A binder for this site on the DUF1292 domain-containing protein of a Mollicutes bacterium has to reconcile different kinds of chemistry. The target presents nonpolar side chains that favor burial, strand edges whose backbone needs hydrogen-bond partners, and charged groups that are costly to take out of water. The starting design, a 93-residue minibinder, meets this surface with helices, short strands and loops. All structures and outcomes described here are computed, not measured.

Target sequence: MDNIKIKLANGEIISAELISYFELIDTSKKYIFYTKNETVENNLIKMYVSEVISSGSTVNISEKMSEEDWTNLKNIMKSILTGGNNSNIKYLEIGGD

Starting binder sequence: SVDELEREFLDADEATAARFVDEIEARLERRGIPIFERAEDPPPGLIEMRRDPDTGALYPVLFSDRSRIRPSHNPLRHRIRLLRVLLRQYAAQ

Predicted complex (target, then binder):
């Protein structure tokens, strides 16, 4: 639904579809779930998960995620999917006009 | 159909929805199909920030000319988007 553009380190600009964007209140870390709309084996849709890190005027998408962060994020994804209230999640959106 | 599964899932109570998610995950894992993947090489890249010339505030620019980041008042949208990814993977089986 919402399209975002990501500028890669080599200067290439790619389009991605934003799935979810949120901050975890306990850690103040922000995360983005997105897809590059790639066709992969067996018609699967590849979803990417990255931490969003601000540095001055720049906002980066992190390359690496610890096993602890990964495990926590999987539980958070399940929480989002089941629709339960999770007071630790502050949902964000990218607004247009 | 994916639309029918989505409606059934959204109408379910939390415990029933959790069982559907666990069942779908287990089914995909038995086939060696991950529900989602971590970021890969090459790295995902960069979201640029711009400075509002009137207020001096920084805001992220995601190369969508109209994007601003703000609190979401619609958590259901996040759930539906994530669910549709999951259901498309499930339906591809």
């Amino acid at each position: 639904m919402d399209n975002i553009k990501i500028k890669l380190a080599n200067g290439e600009i790619i389009s991605a579809e934003l799935i979810s964007y949120f901050e975890l209140i306990d850690t103040s870390k922000k995360y983005i779930f997105y897809t590059k709309n790639e066709t992969v084996e067996n018609n699967l849709i590849k979803m990417y998960v990255s931490e969003v890190i601000s540095s001055g005027s720049t906002v980066n998408i992190s390359e690496k995620m610890s096993e602890e962060d990964w495990t926590n994020l999987k539980n958070i994804m399940k929480s989002i999917l089941t629709g339960g209230n999770n007071s630790n999640i502050k949902y964000l959106e990218i607004g247009g006009d | 159909s994916v639309d029918e599964l989505e409606r059934e899932f959204l109408d379910a109570d939390e415990a029933t929805a959790a069982r559907f998610v666990d069942e779908i995950e287990a089914r995909l894992e038995r086939r060696g199909i991950p529900i989602f993947e971590r970021a890969e090489d090459p790295p995902p890249g960069l979201i640029e920030m711009r400075r509002d010339p009137d207020t001096g505030a920084l805001y992220p620019v995601l190369f969508s000319d109209r994007s601003r980041i703000r609190p979401s008042h619609n958590p259901l949208r996040h759930r539906i988007r994530l669910l549709r990814v999951l259901l498309r993977q499930y339906a591809a089986q």

Each step alters the current lead, initially the starting design, and is compared with it. Substitutions always refer to the binder, and are carried forward only when they yield a new lead.

The first step combines the loop substitutions F36Y and R38N, and predicted affinity falls. In the lead, F36 lies against the target's M47, W70, K74 and M77, while R38 forms a salt bridge with target E67 and rests on W70. The variant cannot be placed reliably on the target. Either a hydroxyl in a largely nonpolar patch or the loss of the positive charge could be responsible.

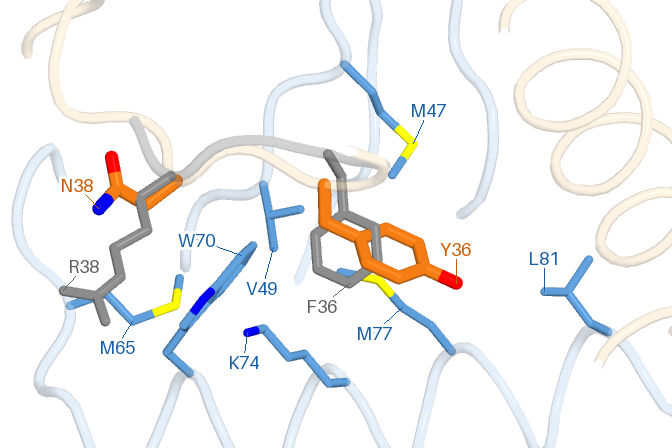
F36Y and R38N near target M47, W70, K74 and M77, with old side chains in gray, new ones in orange and target residues in blue. These views use one predicted model apiece and draw its polar contacts as dashes; some don't hold up in repeat predictions, and the text doesn't count them.

With I47L in the first strand and R79P in the third helix, the modelled interaction gets weaker. I47 had paired its backbone with target V59 and touched I61, and R79 had hydrogen-bonded to the backbone of target L81 and T82. No dependable pose emerges. Proline cannot donate those bonds and tends to distort a helix, making it the likelier cause, although the substitutions are not separated.

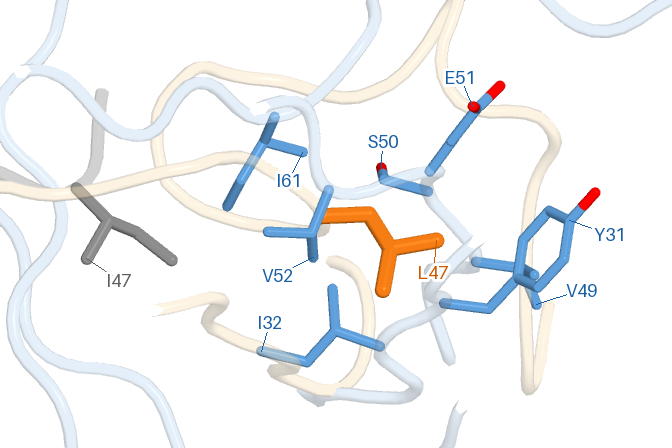
I47L, laid onto the earlier design's pose, with target V49, V52 and I61.

The loop substitution A39L leaves predicted affinity about level. Alanine's backbone hydrogen bond with target V49 gives way to leucine packing against Y48, and binder P42 reaches target E63. The gains and the loss may roughly cancel.

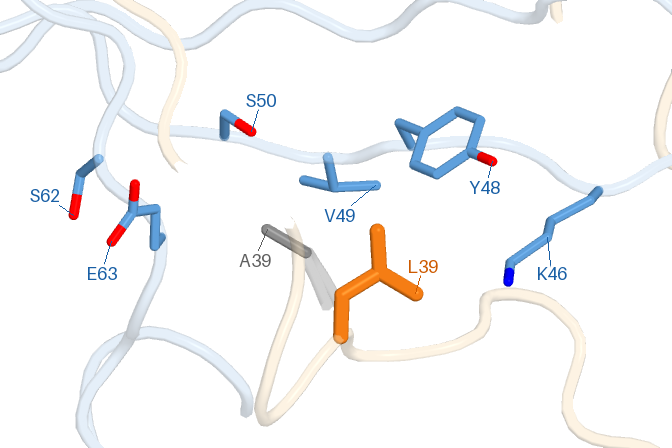
A39L beside target Y48, V49 and E63.

A92K, near the end of the third helix, makes little difference to the modelled interaction. Alanine only grazes target N42 and N43, whereas lysine lies against N43. A flexible side chain at this polar rim probably buries too little to matter.

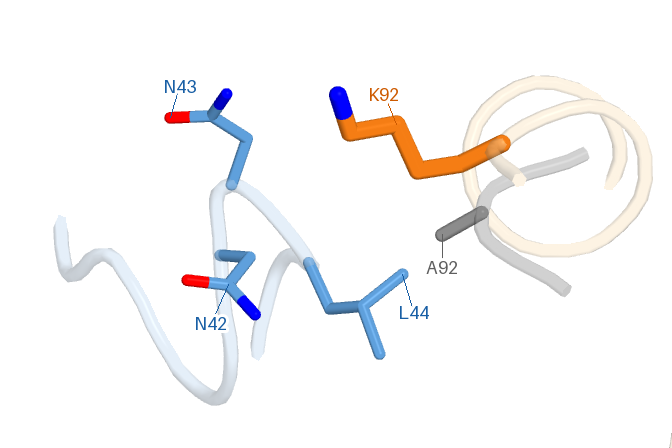
A92K with the target's N42, N43 and L44.

After V85D, also in the third helix, the design is less likely to bind, by the model. Valine sits against target I19, and with aspartate the binder's position becomes uncertain. Isoleucine offers a carboxylate nothing in exchange for its lost water, which plausibly explains the result.

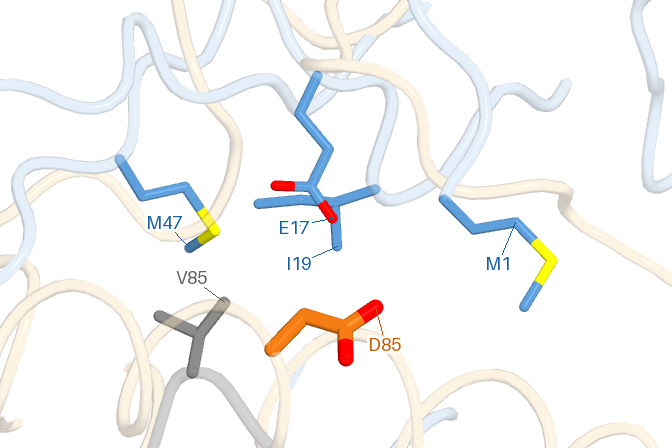
V85D, superimposed on the earlier design's pose, near target I19 and M47.

Pairing E48K in the first strand with S72V in a loop leaves predicted affinity essentially unchanged. Position 48 trades a glancing contact with target K7 for packing on I94. Valine keeps serine's contacts with target Y91, L92 and E93 but loses the hydrogen bonds to Y91 and E93, while binder R81 gains target M1. New packing may offset the polar losses.

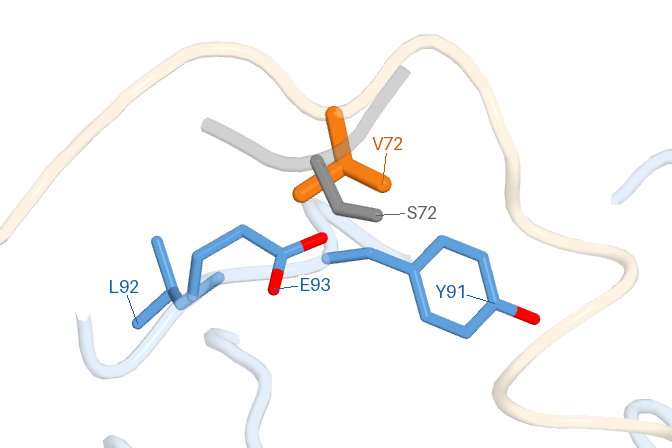
S72V against target Y91, L92 and E93.

L82D alters the third helix, and the modelled interaction weakens. Leucine nestles among the target's I19, M47, M77, I80 and L81, while the aspartate variant has no trustworthy pose. As at position 85, the likely cost is a charge forced into nonpolar surroundings.

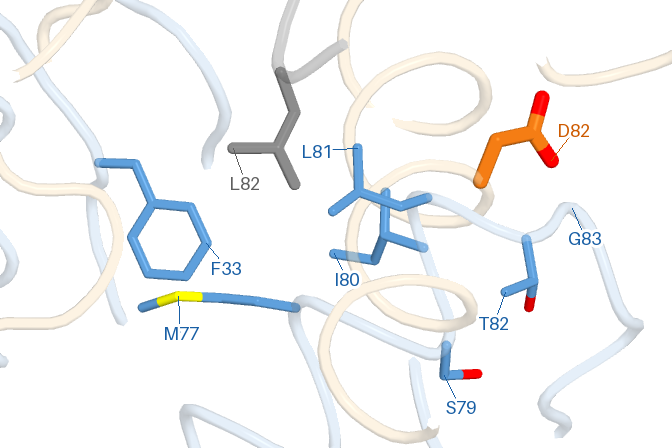
L82D, overlaid on the earlier design's pose, with target F33, M77, I80 and L81.

The next step makes the loop substitution F36L, and predicted affinity rises. Leucine keeps phenylalanine's contacts with target M47, W70 and M77, gives up K74, and reaches F33 and V49. Binder E37 and A92 also settle against target Y48 and N43, respectively. A smaller, branched side chain appears to fit this hydrophobic recess better than a flat ring. The variant becomes the current lead.

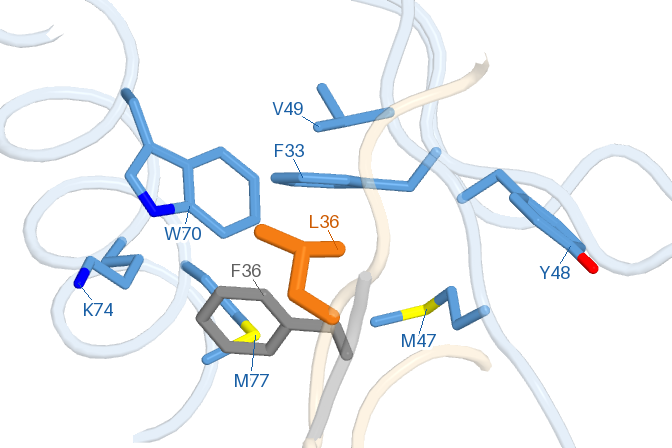
F36L among target F33, M47, V49, W70 and M77.

With G45E in the first strand, the design is more likely to bind, by the model. Position 45, whose backbone partner was target I61 at the start, is by now hydrogen-bonded to K7, both before and after the substitution. The gains lie elsewhere: binder E40 forms a salt bridge with target K36, and binder L46 and I47 meet target I4 and I6. Glutamate may steady the strand better than flexible glycine, and its charge may suit the nearby lysine, though no salt bridge to K7 appears. G45E is carried forward.

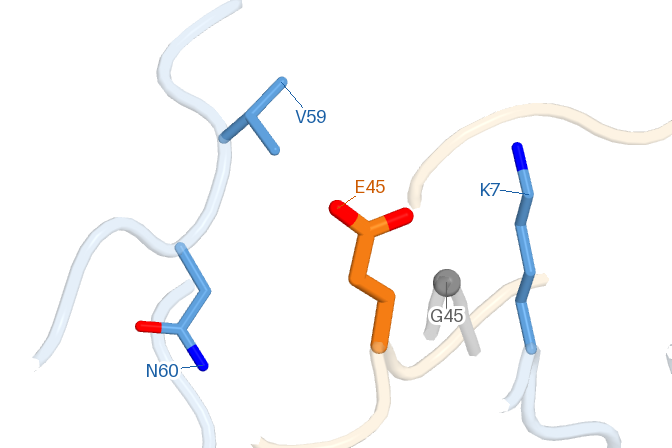
G45E near target K7, V59 and N60.

E45H changes the same position, and predicted affinity drops. Histidine keeps the backbone bond to target K7 and adds a hydrogen bond to N60, while binder P44 gains target I61. However, the bond between binder A39 and target V49 disappears, as does the salt bridge from binder E40 to target K36. A local gain seems to be outweighed by disturbance of the preceding loop.

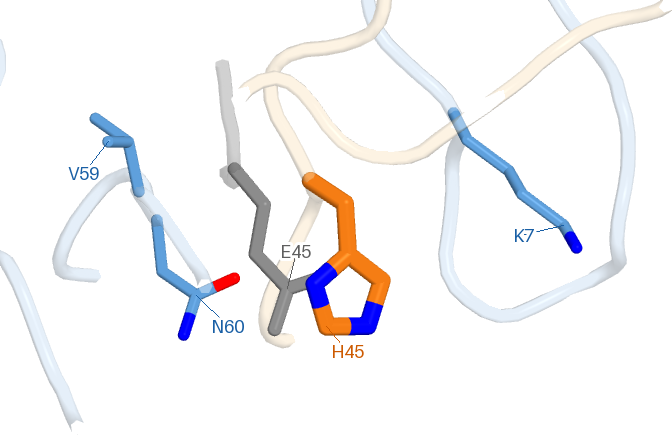
E45H with target K7, V59 and N60.

The modelled interaction holds steady under the loop substitution F63Y. Either ring rests on target I94, and the added hydroxyl finds no evident partner. Binder P43 and P44 gain target I53 and binder L46 gains target Y21, but binder E40 and L82 lose target K36 and M77, suggesting rearrangement without net benefit.

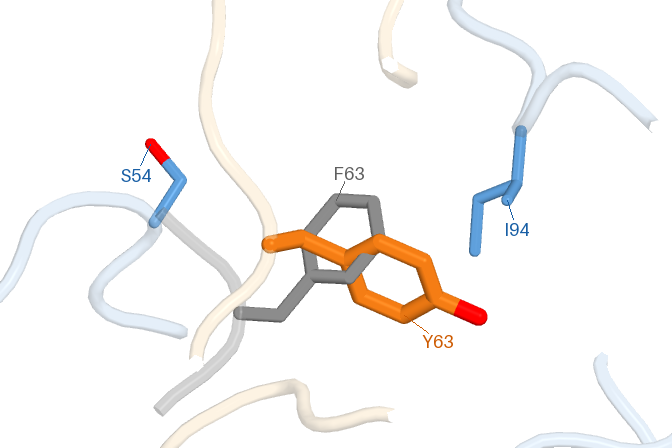
F63Y beside target S54 and I94.

R68T, in the loop before the third strand, makes the design less likely to bind, by the model. Arginine lies along target I94 and hydrogen-bonds to the backbone of G95 through both its main chain and its side chain. Threonine retains only the main-chain bond, probably because it lacks the reach. A salt bridge gained between binder R77 and target E93 does not compensate.

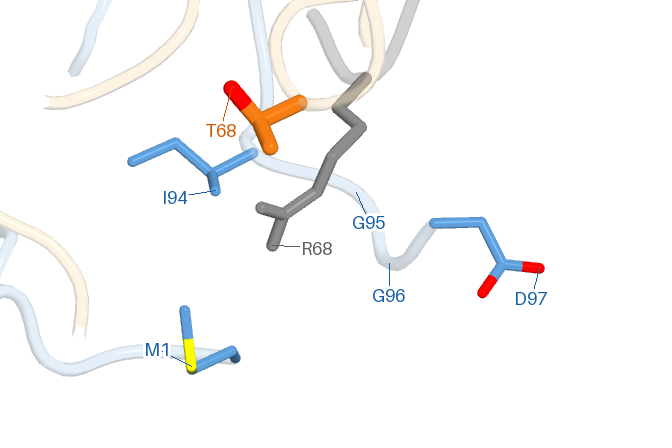
R68T near target I94, G95 and G96.

E14T and E25Q together, both in the second helix, leave predicted affinity much as it was. E14 had touched target G84, and E25 had formed a salt bridge with target K78; their replacements only brush the target. These contacts seem to contribute little, perhaps because water competes for the charged groups.

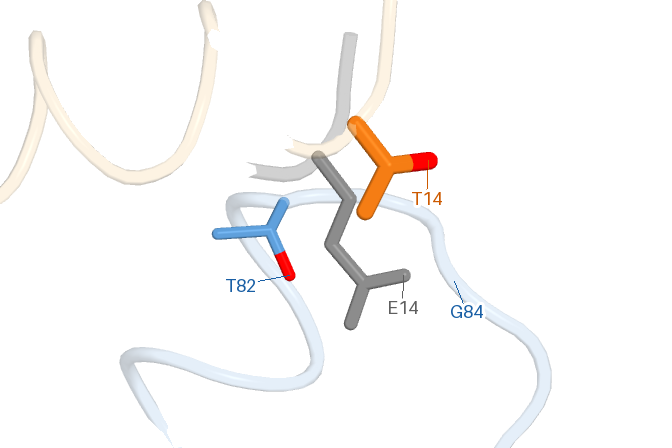
E14T with target T82 and G84.

Combining R68L in the loop with H78G in the third helix makes the modelled interaction far weaker. Leucine cannot reproduce arginine's side-chain bond to target G95. Glycine removes a histidine that hydrogen-bonds to target S20 and lies against Y91, and it may also loosen the helix. The variant has no reliable pose. The size of the loss, compared with R68T, suggests that H78 matters too, but its effect is not isolated.

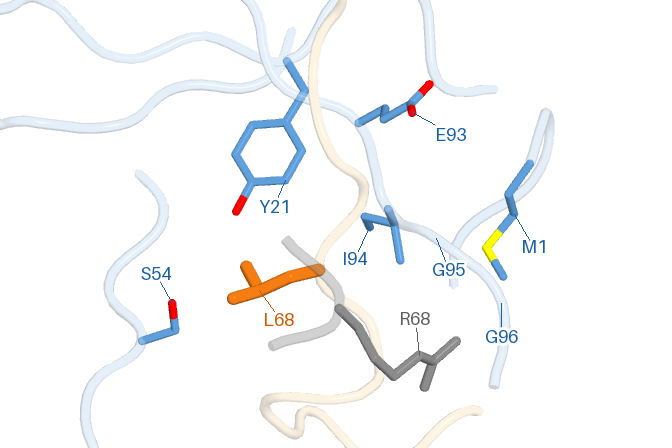
R68L, placed on the earlier design's pose, with target E93, I94 and G95.

With the loop substitutions A39P and H73S, predicted affinity rises. A39 had bonded to the backbone of target V49 and touched S50, whereas proline packs against M65 and W70. Binder E37 also loses a backbone bond to target V49. S73 just skims target E93, where histidine had no stable contact, and binder H78 gains target Y21. Proline may stiffen the loop while covering nonpolar surface, but the credit belongs to the pair, and both enter the current lead.

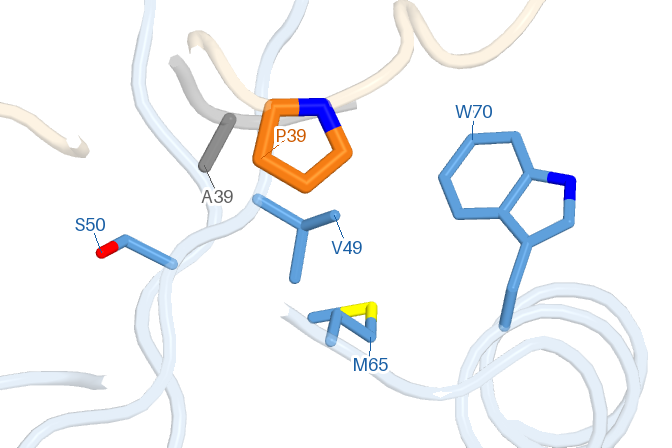
A39P with target V49, S50, M65 and W70.

Following E45D in the first strand, the design is about as likely to bind, by the model. The backbone bond to target K7 persists, and binder R68 picks up target D97. Since the acids perform alike and glycine and histidine less well, charge may matter more here than length. The lead keeps glutamate.

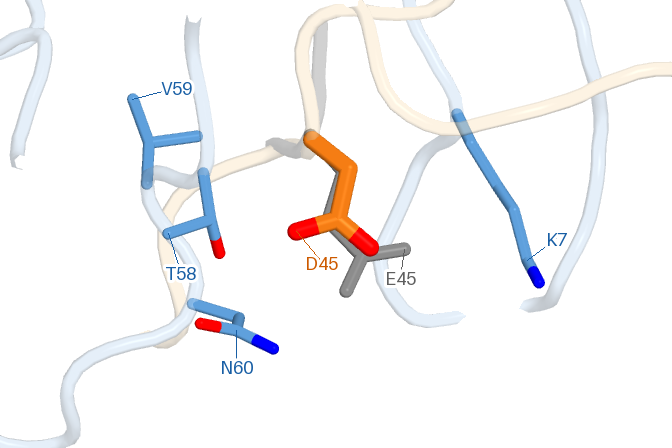
E45D near target K7, T58, V59 and N60.

The best design overall carries F36L, A39P, G45E and H73S. Its modelled interaction is far stronger than that of the starting design, and its interface is predicted with confidence.

Final binder sequence: SVDELEREFLDADEATAARFVDEIEARLERRGIPILERPEDPPPELIEMRRDPDTGALYPVLFSDRSRIRPSSNPLRHRIRLLRVLLRQYAAQ

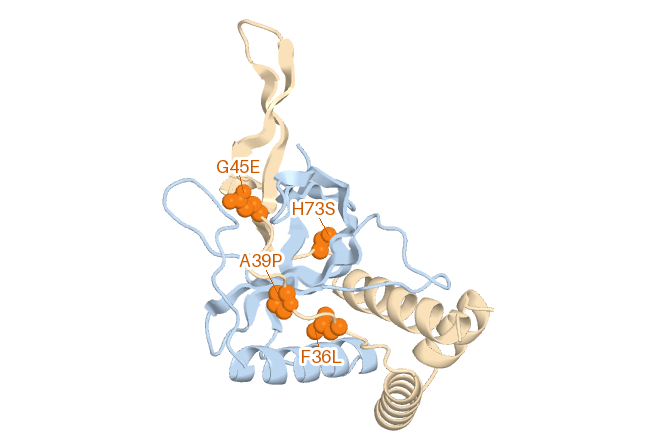
The whole final complex, with the target in pale blue, the binder in pale orange and side chains that differ from the start as orange spheres.

For this target, the predictions favor a hydrophobic center bordered by backbone pairing. Binder positions 82 and 85 suit aliphatic side chains against target I19 and M47, and position 36 does better with leucine than phenylalanine beside target F33, V49 and W70. Proline at 39, facing target M65 and W70, is favored in combination with serine at 73. Position 45 prefers an acidic residue, its backbone paired with target K7, while position 68 benefits from arginine's reach to target I94 and G95. Binder R38, H78 and R79, which engage target E67, S20 and the L81–T82 backbone respectively, are prudent to keep, though each is changed only alongside another residue. Positions 14, 25, 48, 63, 72 and 92 tolerate the substitutions tried. The predictions argue against charge at 82 or 85, histidine at 45, a short side chain at 68 and, less certainly, glycine or proline where the third helix meets the target.